Biochemist: The target is 2-oxo-4-hydroxy-4-carboxy-5-ureidoimidazoline decarboxylase: MDIKKVNSMDFGEFVDVFGNVIERCPLIAAAVWSQRPFSDLEDLKKHFFAFIDALPQSGQEGILRCHPDLAGSELRRGTLTAESQREQSGAGLTTLGADERLRLAELNAQYRARFGFPFVLAARFSDRAAVSRELARRLLCPSAQELRTALGEVKKIGSLRLADLLRADPAKL

The starting antibody Fv, numbered sequentially along each chain, is: VH: QITLKESGPTLVKPTQTLTLTCTFSGFSLSSVHAWASWIRQPPGKALEWLALILSLDIKANNPSLKSRLTVTKDTSKNQVVLTMTNMDPVDTATYYCARNGPRLYLDYWGQGTLVTVSS VL: DIQMTQSPSSLSTSVGDRVTITCRASQGISKDLAWYQQKPGKAPKLLIYEASTLQSGVASRFSGSGSGTDFTFTISSLQPEDVATYFCQQYYDPRTTFGQGTKLEIK

Structural biologist: Every structure and binding verdict here comes from prediction, not measurement.

Biochemist: In CDR-H2, heavy Asp57 forms a salt bridge with target Arg103, while heavy Ala60 has no stable contact. Should I expect heavy p.Asp57Asn with p.Ala60Asp to change binding?

Structural biologist: Yes, for the better, by prediction, so this mutant becomes the template. The salt bridge goes, and heavy Asp60 grazes target Leu140. Heavy Trp35 and the heavy Ser55 backbone gain hydrogen bonds to target Gln110, and heavy Leu56 meets target Glu106. The loop may settle better, though neither mutation can be credited alone.

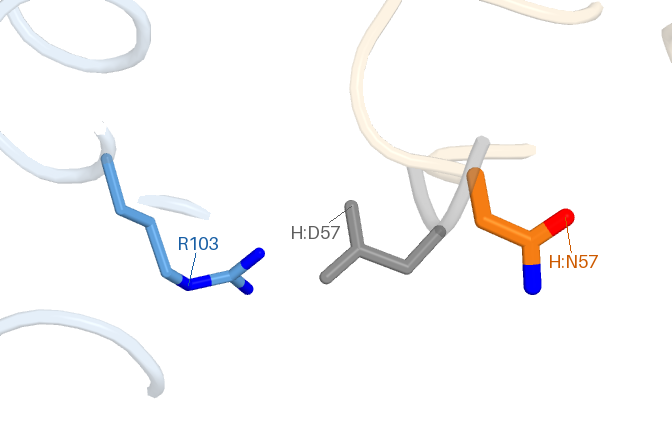
Heavy p.Asp57Asn beside target Arg103, with the old side chain gray, the new orange and the target blue. Each close-up shows one of several predicted models, with close polar atoms joined by dashes; the description keeps to bonds found in a majority of the models.

Biochemist: Light Pro94 in CDR-L3 rests against target Arg114, Leu140 and Cys141. Is light p.Pro94Met better, worse or equivalent?

Structural biologist: A far worse predicted binder. Methionine keeps the first two contacts but loses target Cys141. Proline's rigidity probably helps shape this loop.

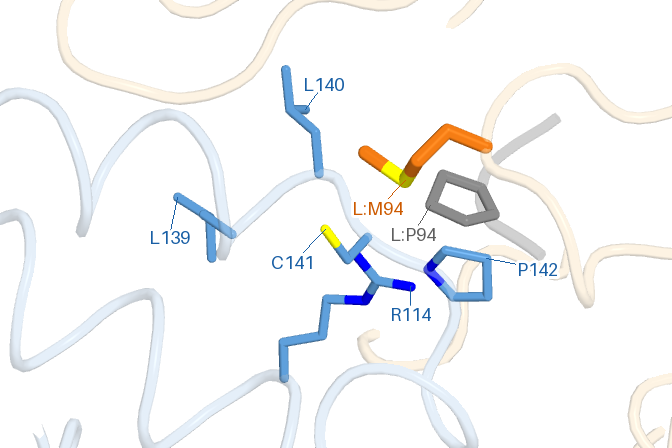
Light p.Pro94Met with target Arg114, Leu140 and Cys141.

Biochemist: Heavy Asp60 grazes target Leu140, and heavy Pro102 in CDR-H3 sits against target Ala113. Should heavy p.Asp60Leu with p.Pro102Ile bind worse than the template?

Structural biologist: Yes, it is predicted to bind worse. Both replacements only brush those partners, and heavy Ile58 loses target Ala136. A looser fit may be responsible, through either mutation.

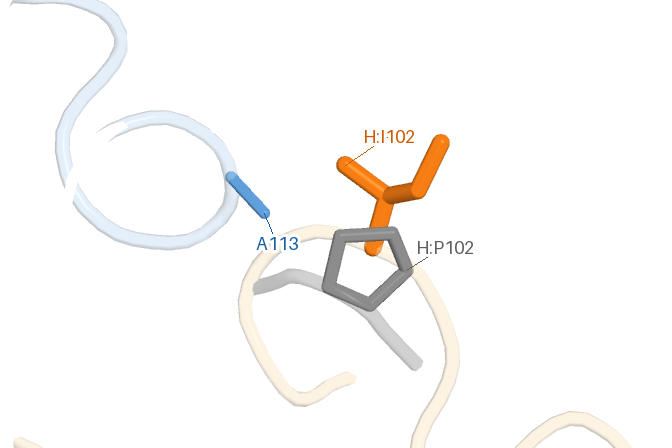
Heavy p.Pro102Ile beside target Ala113.

Biochemist: Heavy Trp35 in CDR-H1 lies against target Gln110 and Arg114, hydrogen-bonding to the former. Heavy Arg103 in CDR-H3 skims target Ala113 through Gly116. Which way, if any, would heavy p.Trp35Thr with p.Arg103Ala move binding?

Structural biologist: Sharply downward, in the prediction. No reliable binding arrangement emerges, so there are no new contacts to interpret. Losing the broad indole ring is a plausible cause, but this pair doesn't isolate it.

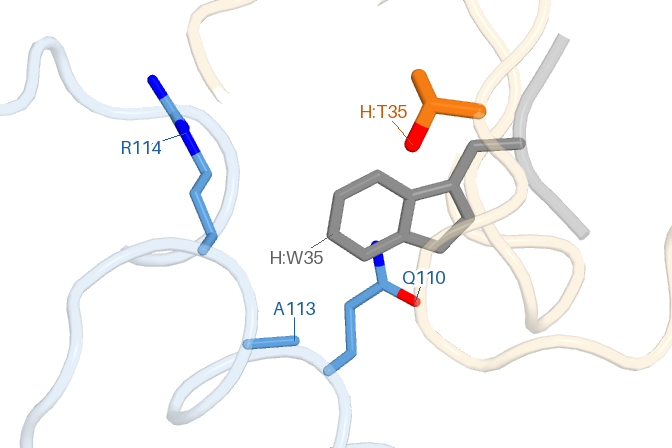
Heavy p.Trp35Thr with target Gln110, Ala113 and Arg114.

Biochemist: Heavy Gly101 in CDR-H3 has no lasting target contact. Quick check on heavy p.Gly101Arg: gain, loss or wash?

Structural biologist: A predicted gain, and the new template. Arginine finds no steady partner either, while light Tyr92 loses its packing against target Ser143 and its hydrogen bond to the target Ala144 backbone. The contacts don't explain this improvement.

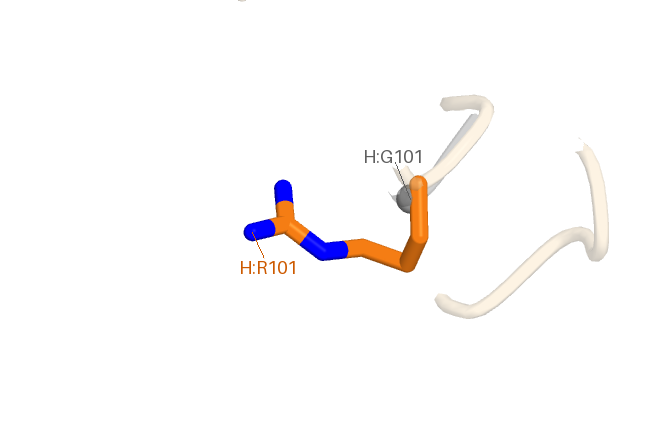
Heavy p.Gly101Arg, with no target residue near enough to draw.

Biochemist: Heavy Leu52 and Asp60, both in CDR-H2, lightly touch target Leu140. Does heavy p.Leu52Val with p.Asp60Trp reduce affinity?

Structural biologist: Yes, predicted affinity falls greatly. Neither replacement holds a target contact, heavy Trp35 loses target Arg114, and heavy Ile58 loses target Ala136. Shrinking one side chain while enlarging the other may displace these neighbors.

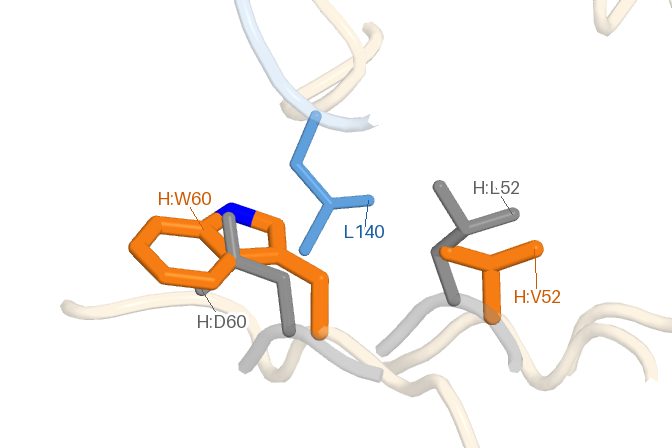
Heavy p.Leu52Val and p.Asp60Trp with target Leu140.

Biochemist: Heavy Arg103 brushes target Arg114, and heavy Leu104, also in CDR-H3, packs against it. Should heavy p.Arg103Asn with p.Leu104Asn leave binding intact or change it?

Structural biologist: Change it, much for the worse, according to the model. Both asparagines merely graze target Arg114, with heavy Asn103 also skimming target Ala113. Leucine probably suits the hydrocarbon stretch of that arginine better than a short amide does, though either mutation could contribute.

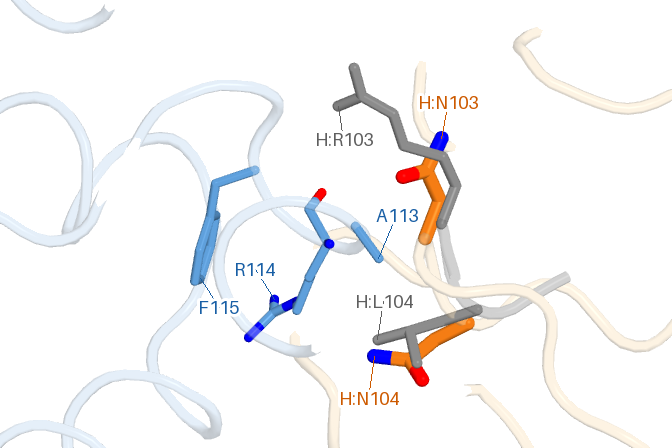
Heavy p.Arg103Asn and p.Leu104Asn with target Ala113, Arg114 and Phe115.

Biochemist: Heavy Leu54 in CDR-H2 just reaches target Gln110, Leu139 and Leu140, while heavy Pro102 rests on target Ala113. How do you rate heavy p.Leu54Ile with p.Pro102Arg?

Structural biologist: As a much weaker binder, by prediction. The isoleucine packs against target Gln110 and Leu139, the arginine retains target Ala113, and heavy Ile58 gains target Leu107 and Leu139. However, heavy Val32 and Leu56 lose target Glu106, and heavy Ser55 loses its backbone hydrogen bond to target Gln110. The added packing apparently cannot compensate.

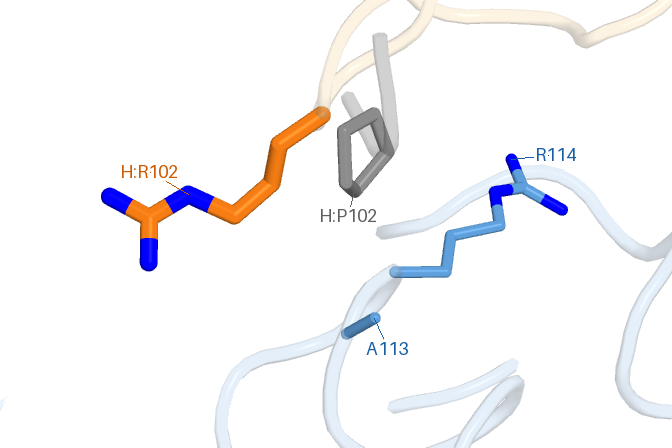
Heavy p.Pro102Arg with target Ala113 and Arg114.

Biochemist: Heavy Trp35 hydrogen-bonds to target Gln110 and lies against both it and target Arg114. In what direction, if any, would heavy p.Trp35Glu move binding?

Structural biologist: Predicted binding moves steeply downward. Glutamate keeps a hydrogen bond to target Gln110 but packs against neither residue. Heavy Ser55 now bonds to that glutamine through its side chain instead of its backbone, heavy Arg103 leans on target Arg114, and light Tyr92 regains target Ser143. The ring's broad surface seems to supply something a hydrogen bond cannot.

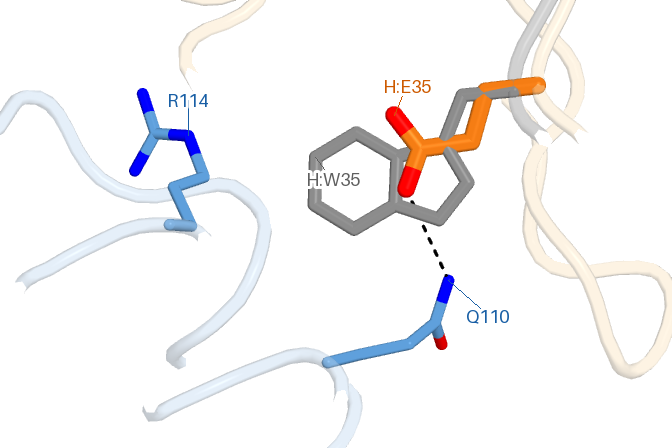
Heavy p.Trp35Glu with target Gln110 and Arg114.

Biochemist: Heavy Ile58 in CDR-H2 nestles against target Ala136 and Leu140. Heavy p.Ile58Leu: gain, loss or wash?

Structural biologist: A computed loss. Leucine keeps target Ala136 but loses Leu140, although heavy Leu54 now packs against target Leu139 and Leu140. Since the two side chains are isomers, branching probably matters on this hydrophobic patch.

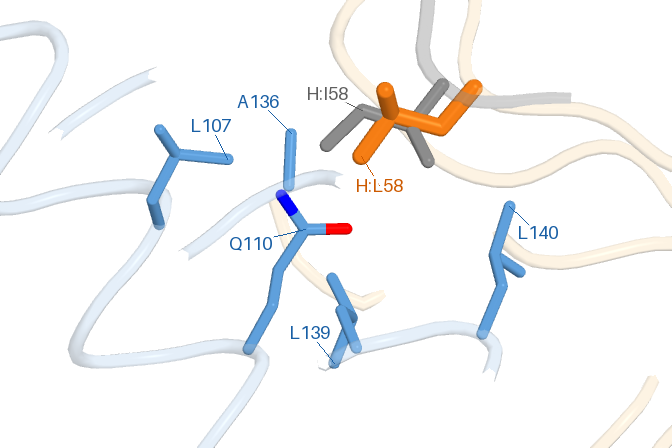
Heavy p.Ile58Leu with target Ala136, Leu139 and Leu140.

Biochemist: Heavy Leu54 skims target Gln110, Leu139 and Leu140, and heavy Pro102 contacts target Ala113. Should heavy p.Leu54Thr with p.Pro102Tyr bind worse than the template?

Structural biologist: Yes, far worse, as modelled. Threonine only brushes target Leu140, while tyrosine packs against target Gln110 and Ala113 and hydrogen-bonds to the glutamine. Heavy Ser55 again trades its backbone bond for a side-chain one, and heavy Trp35 loses target Arg114. The pair may disturb the fit around that tryptophan.

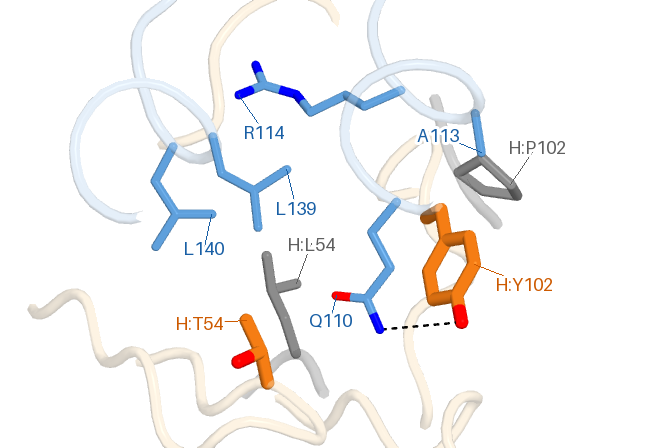
Heavy p.Leu54Thr and p.Pro102Tyr with target Gln110, Ala113 and Leu140.

Biochemist: Given that heavy Ile58 sits against target Ala136 and Leu140, does heavy p.Ile58Thr reduce affinity?

Structural biologist: Yes, expected affinity drops sharply. Threonine keeps only target Leu140, and heavy Trp35 loses its hydrogen bond to target Gln110. Threonine branches like isoleucine but is smaller and polar, suggesting that this patch needs hydrophobic bulk as well as shape.

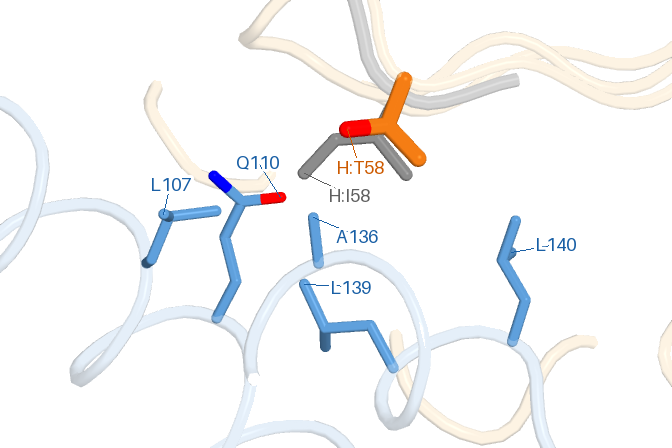
Heavy p.Ile58Thr with target Gln110, Ala136 and Leu140.

Biochemist: Light Tyr92 in CDR-L3 rests on target Ala144. Should I expect light p.Tyr92Asp to leave binding intact or change it?

Structural biologist: Change it for the better, the prediction says, making this mutant the template. Aspartate's backbone hydrogen-bonds to target Arg114 and to the backbone of target Ser143. It also packs against that serine, and its side chain bonds to the target Ala144 backbone. Heavy Leu54 gains packing against target Leu139. The smaller residue may let the loop approach closely enough to pair backbones.

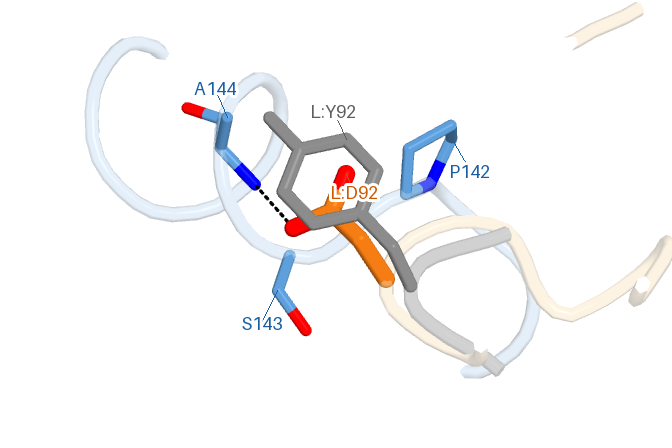
Light p.Tyr92Asp with target Pro142, Ser143 and Ala144.

Biochemist: Light Lys31 in CDR-L1 has no persistent target contact. Is light p.Lys31Ser better, worse or equivalent?

Structural biologist: About equivalent in predicted binding, so the template stays. Serine makes no stable contact either, so this position probably contributes little.

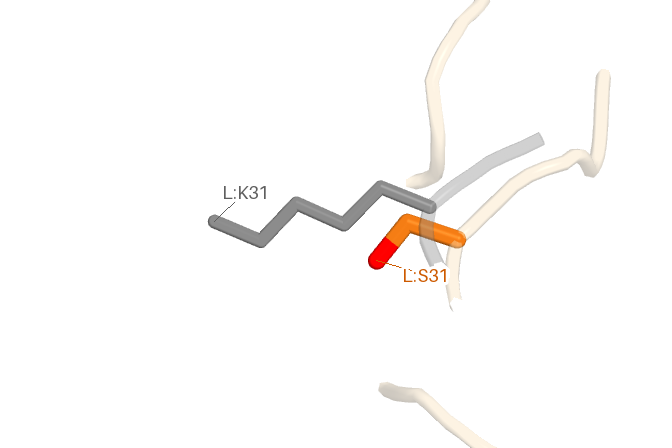
Light p.Lys31Ser, with no target residue close enough to show.

Biochemist: In this template, heavy Trp35 still packs against target Gln110 and Arg114 and bonds to the glutamine. Should heavy p.Trp35Glu bind worse here?

Structural biologist: Yes, it is predicted to be far worse. Glutamate retains only the hydrogen bond. Heavy His33 loses target Ala109, heavy Leu54 loses target Leu139, and heavy Ser55 loses its backbone bond to target Gln110. The added light-chain contacts apparently cannot replace the ring.

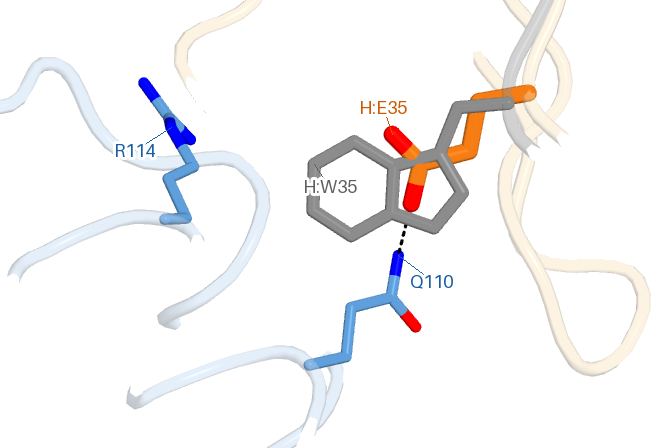
Heavy p.Trp35Glu beside target Gln110 and Arg114.

Biochemist: Which design comes out best overall?

Structural biologist: The one carrying heavy p.Asp57Asn, p.Ala60Asp and p.Gly101Arg with light p.Tyr92Asp, predicted to bind far better than the start: VH: QITLKESGPTLVKPTQTLTLTCTFSGFSLSSVHAWASWIRQPPGKALEWLALILSLNIKDNNPSLKSRLTVTKDTSKNQVVLTMTNMDPVDTATYYCARNRPRLYLDYWGQGTLVTVSS VL: DIQMTQSPSSLSTSVGDRVTITCRASQGISKDLAWYQQKPGKAPKLLIYEASTLQSGVASRFSGSGSGTDFTFTISSLQPEDVATYFCQQYDDPRTTFGQGTKLEIK

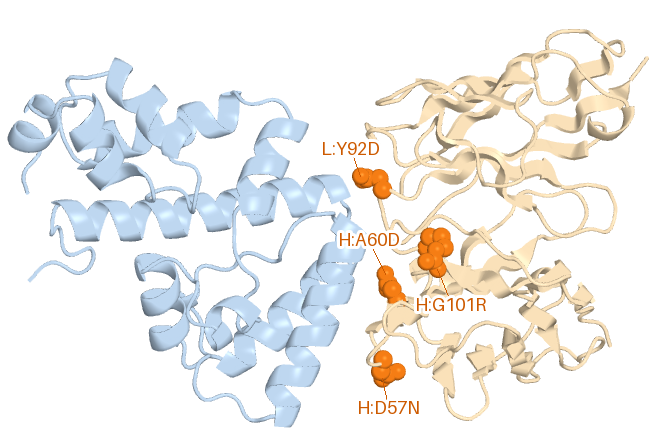
The final complex, with the target pale blue, the binder pale orange and side chains that differ from the start as orange spheres.

Biochemist: What does this target want from a binder?

Structural biologist: The predictions favor close packing against its helices: the aromatic ring of heavy Trp35 on target Gln110 and Arg114, and hydrophobic, beta-branched heavy Ile58 on target Ala136 and Leu140. Along target Leu140 through Ala144, they favor rigid light Pro94 and compact, hydrogen-bonding light Asp92. Heavy Arg101 helps for unclear reasons.

With less certainty, because the mutations come in pairs, they favor polar heavy Asn57 and Asp60 and nonpolar heavy Leu52, Leu54, Pro102 and Leu104. They disfavor small polar replacements for heavy Trp35 or Ile58, altered branching at heavy Ile58, a flexible methionine for light Pro94, and new contacts that come at the expense of the existing fit around target Gln110 and Arg114.